A designed minibinder for an Oceanospirillales flavodoxin

The binder covers a surface of the flavodoxin made up of a helix, a strand and neighbouring loops. The helix presents aromatic side chains among charged ones, the strand offers backbone for hydrogen bonding, and the loops contribute polar and acidic groups. The structures and binding effects described here are computational predictions, with no experimental measurement behind them.

Target sequence: MKTIYIPVGTVTGTAQAVADQVASALTEQGHQVVVDAAPSIAHLNVQAFDAILVVTATTGQGDIPDNLLPFYSELGDVFPLQTGKPFGVIALGDSSYMNFCGAGEKMEERLFELQAVAPVPKVTIDATETVTPDDDALFWLKEWIEVALAS

Starting binder sequence: SKLEEAFREFRILKDQLRVVREQRFILEQRFADGKGTEEDREQLIKLLEIMAILAGKVKEVIKAN

Folding the sequences together gives this model.
Amino acid sequence: MKTIYIPVGTVTGTAQAVADQVASALTEQGHQVVVDAAPSIAHLNVQAFDAILVVTATTGQGDIPDNLLPFYSELGDVFPLQTGKPFGVIALGDSSYMNFCGAGEKMEERLFELQAVAPVPKVTIDATETVTPDDDALFWLKEWIEVALAS
Amino acid sequence: SKLEEAFREFRILKDQLRVVREQRFILEQRFADGKGTEEDREQLIKLLEIMAILAGKVKEVIKAN
Repeated sequence: MKTIYIPVGTVTGTAQAVADQVASALTEQGHQVVVDAAPSIAHLNVQAFDAILVVTATTGQGDIPDNLLPFYSELGDVFPLQTGKPFGVIALGDSSYMNFCGAGEKMEERLFELQAVAPVPKVTIDATETVTPDDDALFWLKEWIEVALAS
Repeated sequence: SKLEEAFREFRILKDQLRVVREQRFILEQRFADGKGTEEDREQLIKLLEIMAILAGKVKEVIKAN
């Protein structure tokens, strides 16, 4: 049993729905999951989470959604090291716009700066390619569970 | 295993889509800037066809596993 923190960045609710499906899959495998649409370092520190799994949409020209932006900024200001902690990123985007999945990229870069590790590369899910992003996310999650949560 | 092969195929397909998507975006910007040629248009059509095939293969990999 592992404990997973899932900070969510969402604009229209699609990323939230994907995060909820991902959380259900993790819970069905016996893990404890916290899905957080108002993430903060305080929430991250409530317990010693074993892993971080970011699920985020992208807004504007590669921008982080408003609900996730304070967490992203706080991580940069406080710089709470996550040395060796596994993380994953499920990035939603629309390739009709500049900086496809830019919010996911920014979160990935921030977590690398904090010395966390990504055992499986982030997944990008393009609204121009699929209307069922949860299918892509849940398939990707199968590998992430095997690699990131093994031990 | 068969599932490990599917994970690898999924990543390869996503990477191929990334490459094609980047090429498509460059051509679309050329048209937006008024610099698009007929050769550019022919290539854009080809890229869109390739993207549709690759996206379909992603769905097949997910469905089969």

The binder has 65 residues, and all higher residue numbers below belong to the target. Its first helix lays A6, F7 and F10 against target F139, which V61 and I62 also reach from the second helix. Binder R11, K14 and R21 form salt bridges with target E143, D136 and E129, respectively, and R24 hydrogen-bonds to target S95. Each mutant is made from and compared with the current lead, initially this starting design.

Relative to the current lead, L3V/I62L is predicted to bind worse. Binder L3 only grazes target E146, and valine makes no lasting contact. L62 keeps the packing against target D135, D136 and F139. Elsewhere, binder N65 gains contact with F139 while F10 loses W140. The different branching of leucine may disturb the fit around these aromatic rings, but neither replacement is tested alone.

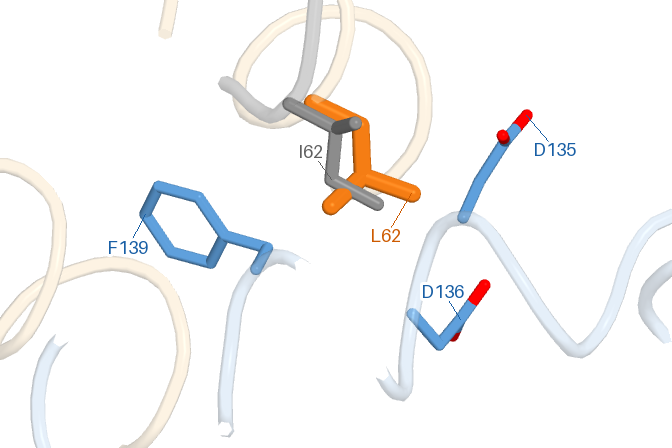
I62L beside target D135, D136 and F139, with the old side chain in gray, the new one in orange and target residues in blue. In every panel, a dashed line is a polar contact in that particular model; only those that persist from model to model count as bonds in the text.

For R11Q/L17V/K59A, predicted binding moves sharply downward. No reliable bound arrangement emerges, so the new contacts are unknown. In the lead, R11 rests on target P121 and pairs with E143, L17 lies against E129, and K59 just reaches E129 and T130. Removing two positive charges opposite an acidic surface is a plausible cause.

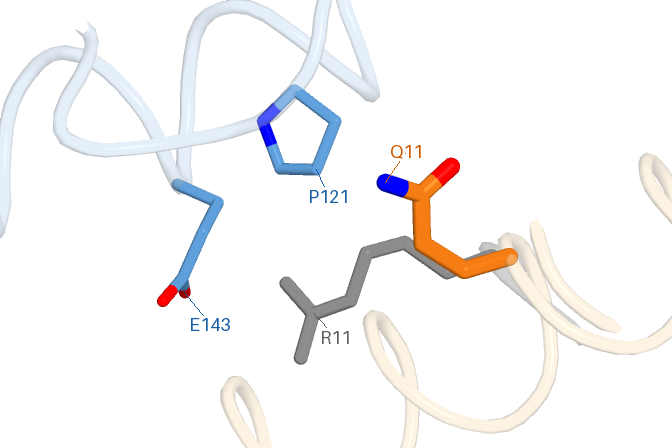
R11Q with target P121 and E143.

With F7Y/F10L/K14R, modelled binding drops steeply, and the binder cannot be placed with confidence. The lead's F7 lies along target F139, K142, E143 and E146, while F10 fits against V123, F139 and W140. Binder K14 links the T124 backbone and D136. Each replacement is chemically conservative, which suggests that exact shape matters at one or more of these positions.

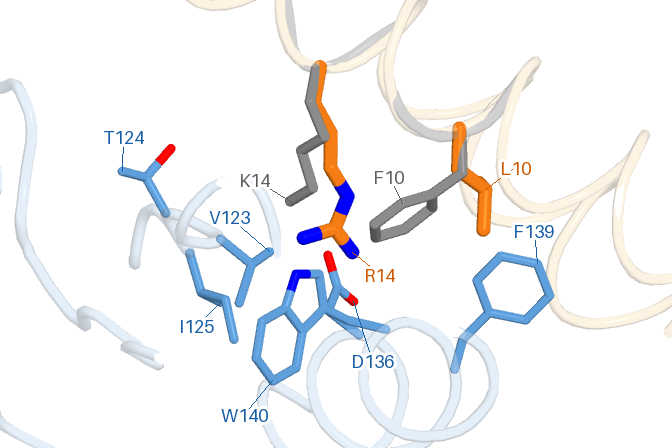
K14R and F10L, overlaid on the lead's pose, with target V123, T124, D136, F139 and W140.

The interface after M51V/K59R/I62Y is expected to be far less stable. V51 packs against target E129, which methionine only brushed, and R59 remains at the margin of the interface. Y62 retains the isoleucine's packing partners and adds hydrogen bonds to D136. Binder R21 and F25 gain contact with target D126 and Y97, respectively, although R24 loses its bond to the S95 backbone. These mostly added contacts do not explain so large a decline.

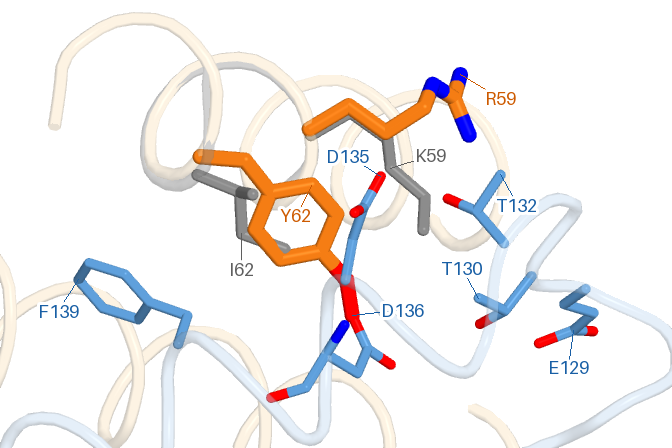
I62Y and K59R with target E129, T130, D135, D136 and F139.

Compared with the current lead, F10D/R11L/L17F is predicted to bind far worse, with no dependable binding geometry. Aspartate puts a negative charge where binder F10 met the hydrophobic V123, F139 and W140, and leucine cannot reproduce the salt bridge from R11 to target E143. Either could be costly, as could the larger ring at position 17 beside target E129.

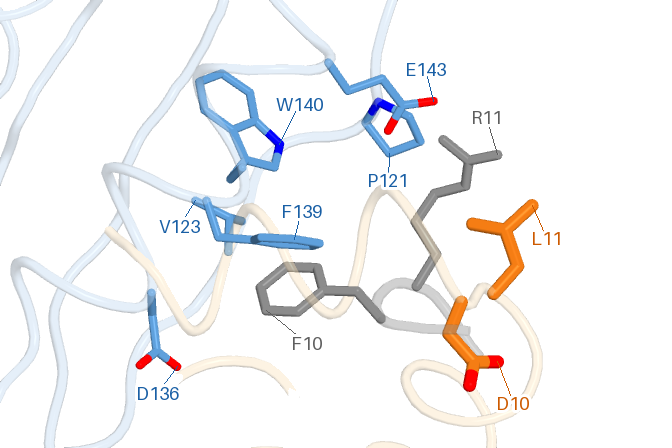
F10D and R11L, overlaid on the lead's pose, with target P121, V123, F139, W140 and E143.

A6L/L17Y/I62S sends computed binding strongly downward and leaves the binder's placement uncertain. Larger side chains replace A6, which sat against target F139, and L17, which sat against E129. A small polar serine replaces the isoleucine that covered D135, D136 and F139. Both crowding and lost hydrophobic packing may contribute.

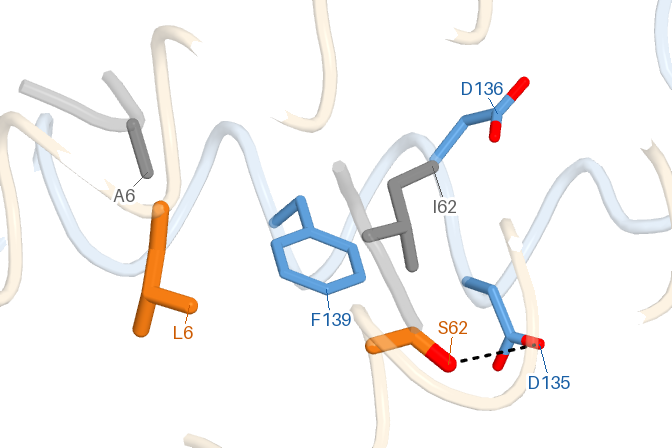
I62S and A6L with target D135, D136 and F139.

With F7L/K14R, predicted binding falls a long way, again without a trustworthy complex. Leucine removes the ring that lay along the target helix, and arginine's broad charged end may fit poorly where lysine joined target T124 and D136. Both mutants containing K14R also alter F7, so the effects of the two positions cannot be separated.

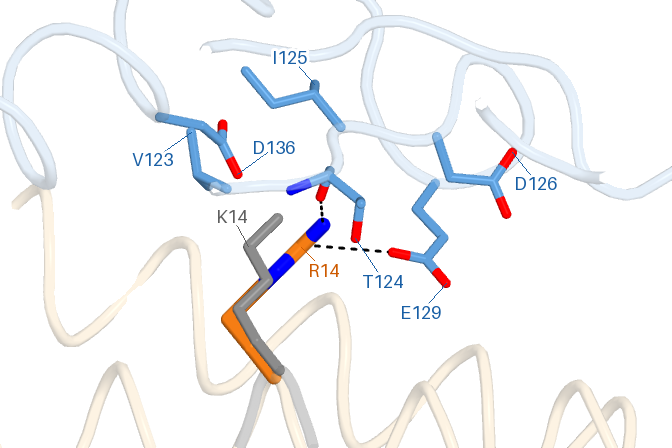
K14R with target V123, T124, I125, D126, E129 and D136.

After L17V/A55G, the modelled interface is much less stable. Both original residues pack against target E129. V17 keeps that contact and adds T130 and V131, whereas G55 only skims V131. Binder R21 loses its salt bridge to E129, R24 its bond to the S95 backbone, and F10 its contact with W140. The smaller residues may let the binder settle into a poorer position, and glycine may also loosen the second helix.

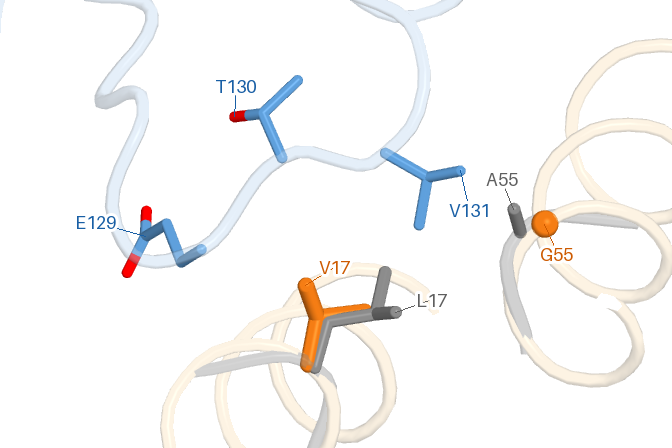
L17V and A55G, with the lead overlaid on the mutant's pose, beside target E129, T130 and V131.

Against the current lead, L3F/F7S/R11Y is expected to bind much worse. F3 takes over packing on target F139, K142 and E143 from the former F7, and S7 hydrogen-bonds to E143. Y11 packs against and hydrogen-bonds to P121 and W140, but the salt bridge to E143 is gone, and binder F10 loses W140. The relocated ring and new hydrogen bonds apparently do not make up for the original arrangement.

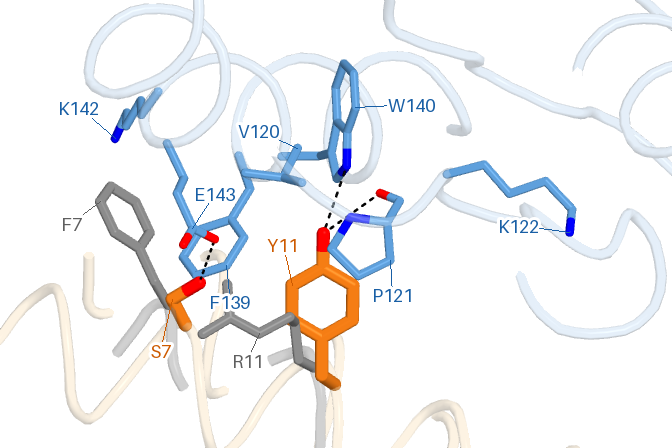
R11Y and F7S with target P121, F139, W140, K142 and E143.

For F25H/K59R, predicted binding moves upward. Binder position 25 trades packing against target M98 for a hydrogen bond to the S95 backbone. Where K59 scarcely met the target, R59 packs against T130, hydrogen-bonds to it and forms a salt bridge with D136. Arginine's reach plausibly suits this polar, acidic patch, although H25 may share the credit. R59 lacks these interactions in M51V/K59R/I62Y, so they seem to depend on its neighbours. Both replacements are carried forward in the new lead.

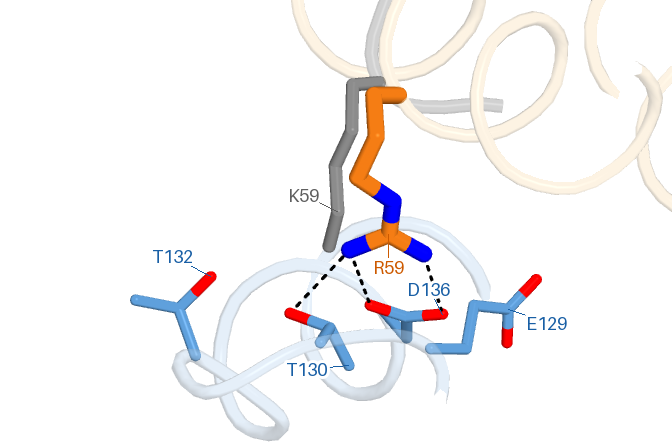
K59R with target E129, T130, T132 and D136.

With R24L/R59L/V61W, computed binding drops sharply, and no convincing complex results. The leucines cannot supply the hydrogen bonds from R24 to target S95 or the polar links from R59 to T130 and D136. Tryptophan may also be too bulky for the place valine occupied against target F139.

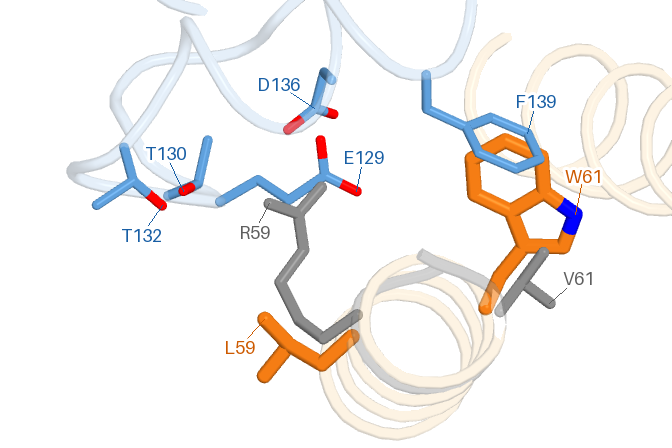
R59L and V61W, overlaid on the lead's pose, with target T130, D136 and F139.

The interface after D15E/Q23A is predicted to be about as stable as before. Both positions lie in the binder's first helix, and neither has a persistent target contact before or after replacement, consistent with the neutral result. The current lead is retained.

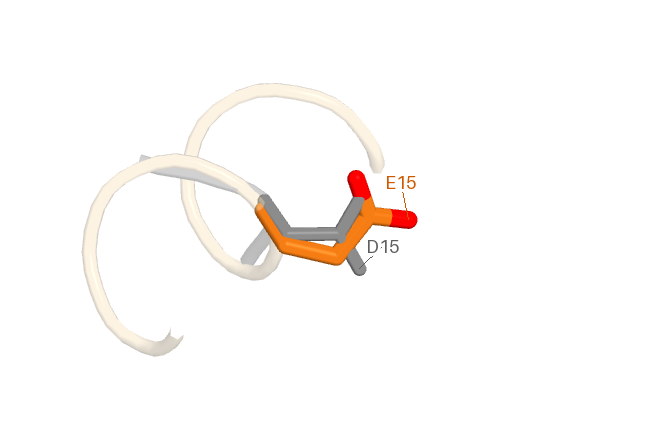
D15E, with no target residue near enough to be drawn.

Relative to the current lead, E42Q/I45N/M51Q is predicted to bind better. All three positions lie in the second helix, where 42 and 45 make no sustained target contact in either form. M51 only brushed target S95, but Q51 hydrogen-bonds to T128 and E129 and packs against E129, while binder R24 gives up its packing on S95. An amide suits this polar loop and is the likeliest source of the gain, though it is not tested alone. This mutant becomes the current lead.

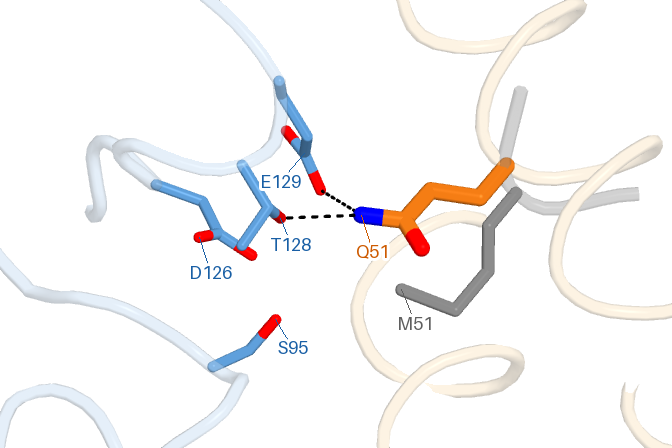
M51Q with target S95, D126, T128 and E129.

R11I/V61N shifts modelled binding downward. I11 loses the salt bridge to target E143 and finds no steady partner, and polar N61 barely reaches F139, against which valine packed. Binder F7 exchanges target F139 and K142 for V120 and W140, and L3 picks up K142. Weakening both a charge pair and the hydrophobic rim may alter how the binder sits on the target helix.

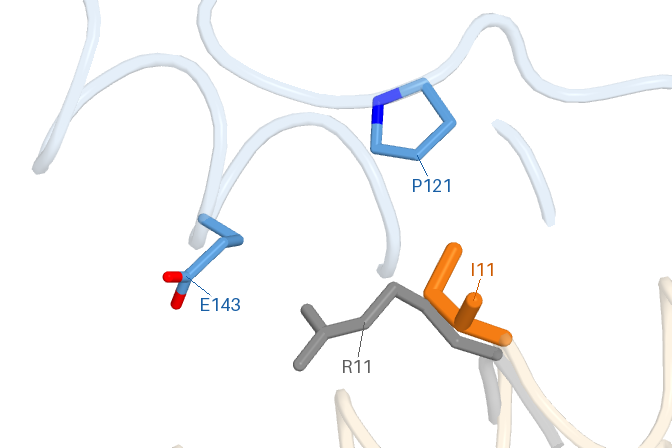
R11I with target P121 and E143.

With L17K/V61A/N65V, predicted binding falls steeply. K17 replaces leucine's packing on target E129 with a salt bridge, but binder R21 loses its own bridge to that residue, and Q51 loses its T128 hydrogen bond and E129 packing. A61 hardly meets target F139, while V65 packs there in place of a backbone hydrogen bond to K142. The lysine may be competing for a glutamate that is already well engaged.

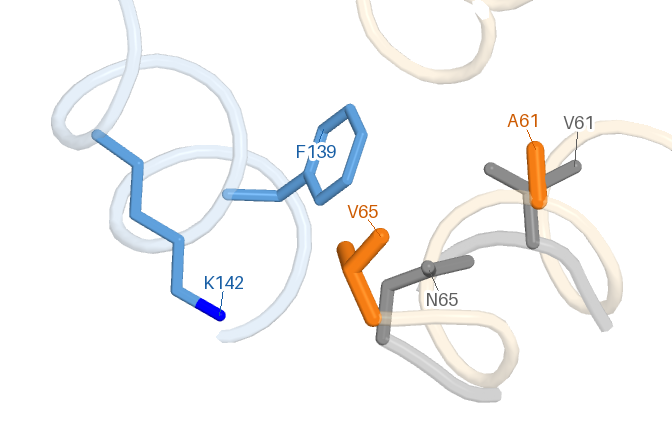
N65V and V61A with target F139 and K142.

After L17F/R21Q/R59E, the computed interface is far less stable. F17 reaches target D126 as well as E129. Q21 contacts S95 and bonds to its backbone, but lacks arginine's F100 packing and E129 salt bridge. E59 loses hold of T130 and D136, plausibly through charge repulsion. Binder A6 also leaves F139, and Q51 loses its T128 bond and E129 packing. The lost charge pairs offer a likely, if partial, explanation.

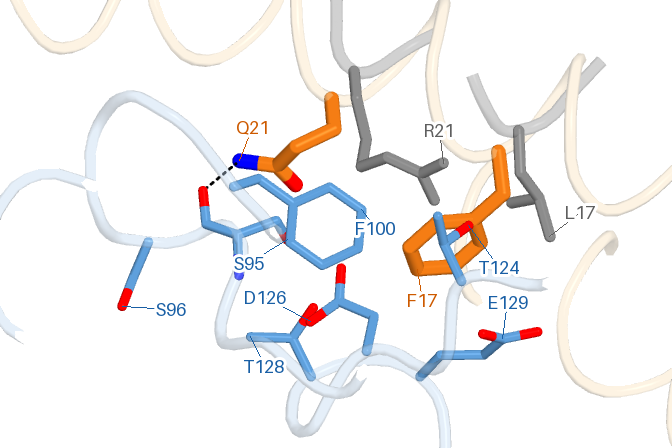
R21Q and L17F with target S95, F100, D126 and E129.

Compared with the current lead, E5R/I26A/R41Q is expected to bind about the same. None of these helical binder positions holds a steady contact with the target, before or after, which probably explains why changes in charge and size are tolerated. The replacements are not carried forward.

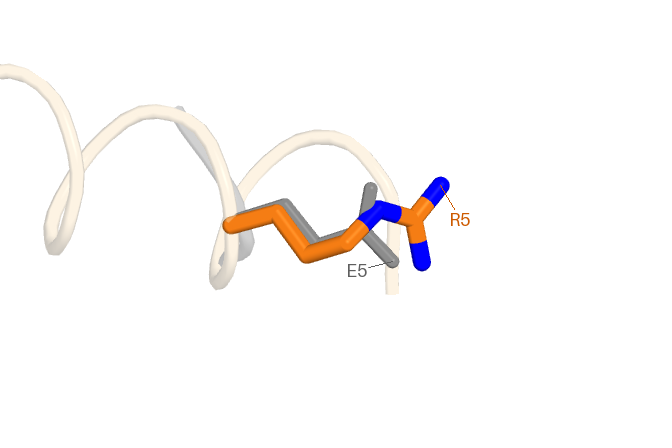
E5R, with no target residue close enough to show.

The best design overall is F25H/E42Q/I45N/M51Q/K59R. Its interface is modelled with confidence, and it is predicted to bind better than the starting design.

Final binder sequence: SKLEEAFREFRILKDQLRVVREQRHILEQRFADGKGTEEDRQQLNKLLEIQAILAGKVREVIKAN

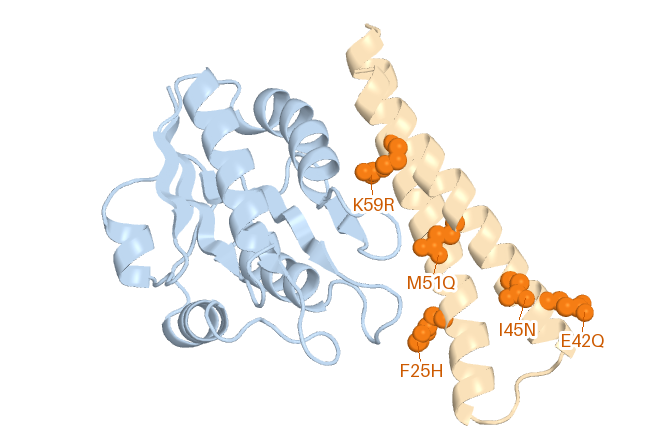
The whole final complex, with the target in pale blue, the binder in pale orange and side chains that differ from the start as orange spheres.

Against this target, the predictions favor a closely fitted hydrophobic cluster around F139, flanked by positive charges and hydrogen-bonding groups. The binder supplies the cluster through phenylalanines at 7 and 10, a small alanine at 6, and branched V61 and I62. R11 pairs with target E143, K14 and R59 with D136, and R21 with E129. Binder L17 and A55 pack against E129, while R24 bonds to S95 and Q51 to T128 and E129. Both predicted gains include a long polar side chain on the second helix, Q51 or R59, engaging a loop that position had hardly used. The role of H25 is less certain, since its hydrogen bond is not among the final contacts.

The predictions disfavor mutants that remove these salt bridges, replace either central phenylalanine, or reshape the packing at 17, 61 and 62, even conservatively. Because replacements come in groups, each single-position preference remains an inference. Binder positions 5, 15, 23, 26 and 41 tolerate the changes tried. At the interface, the changes to avoid are those that add a contact at the expense of the existing aromatic packing or the polar network around target S95, E129 and D136.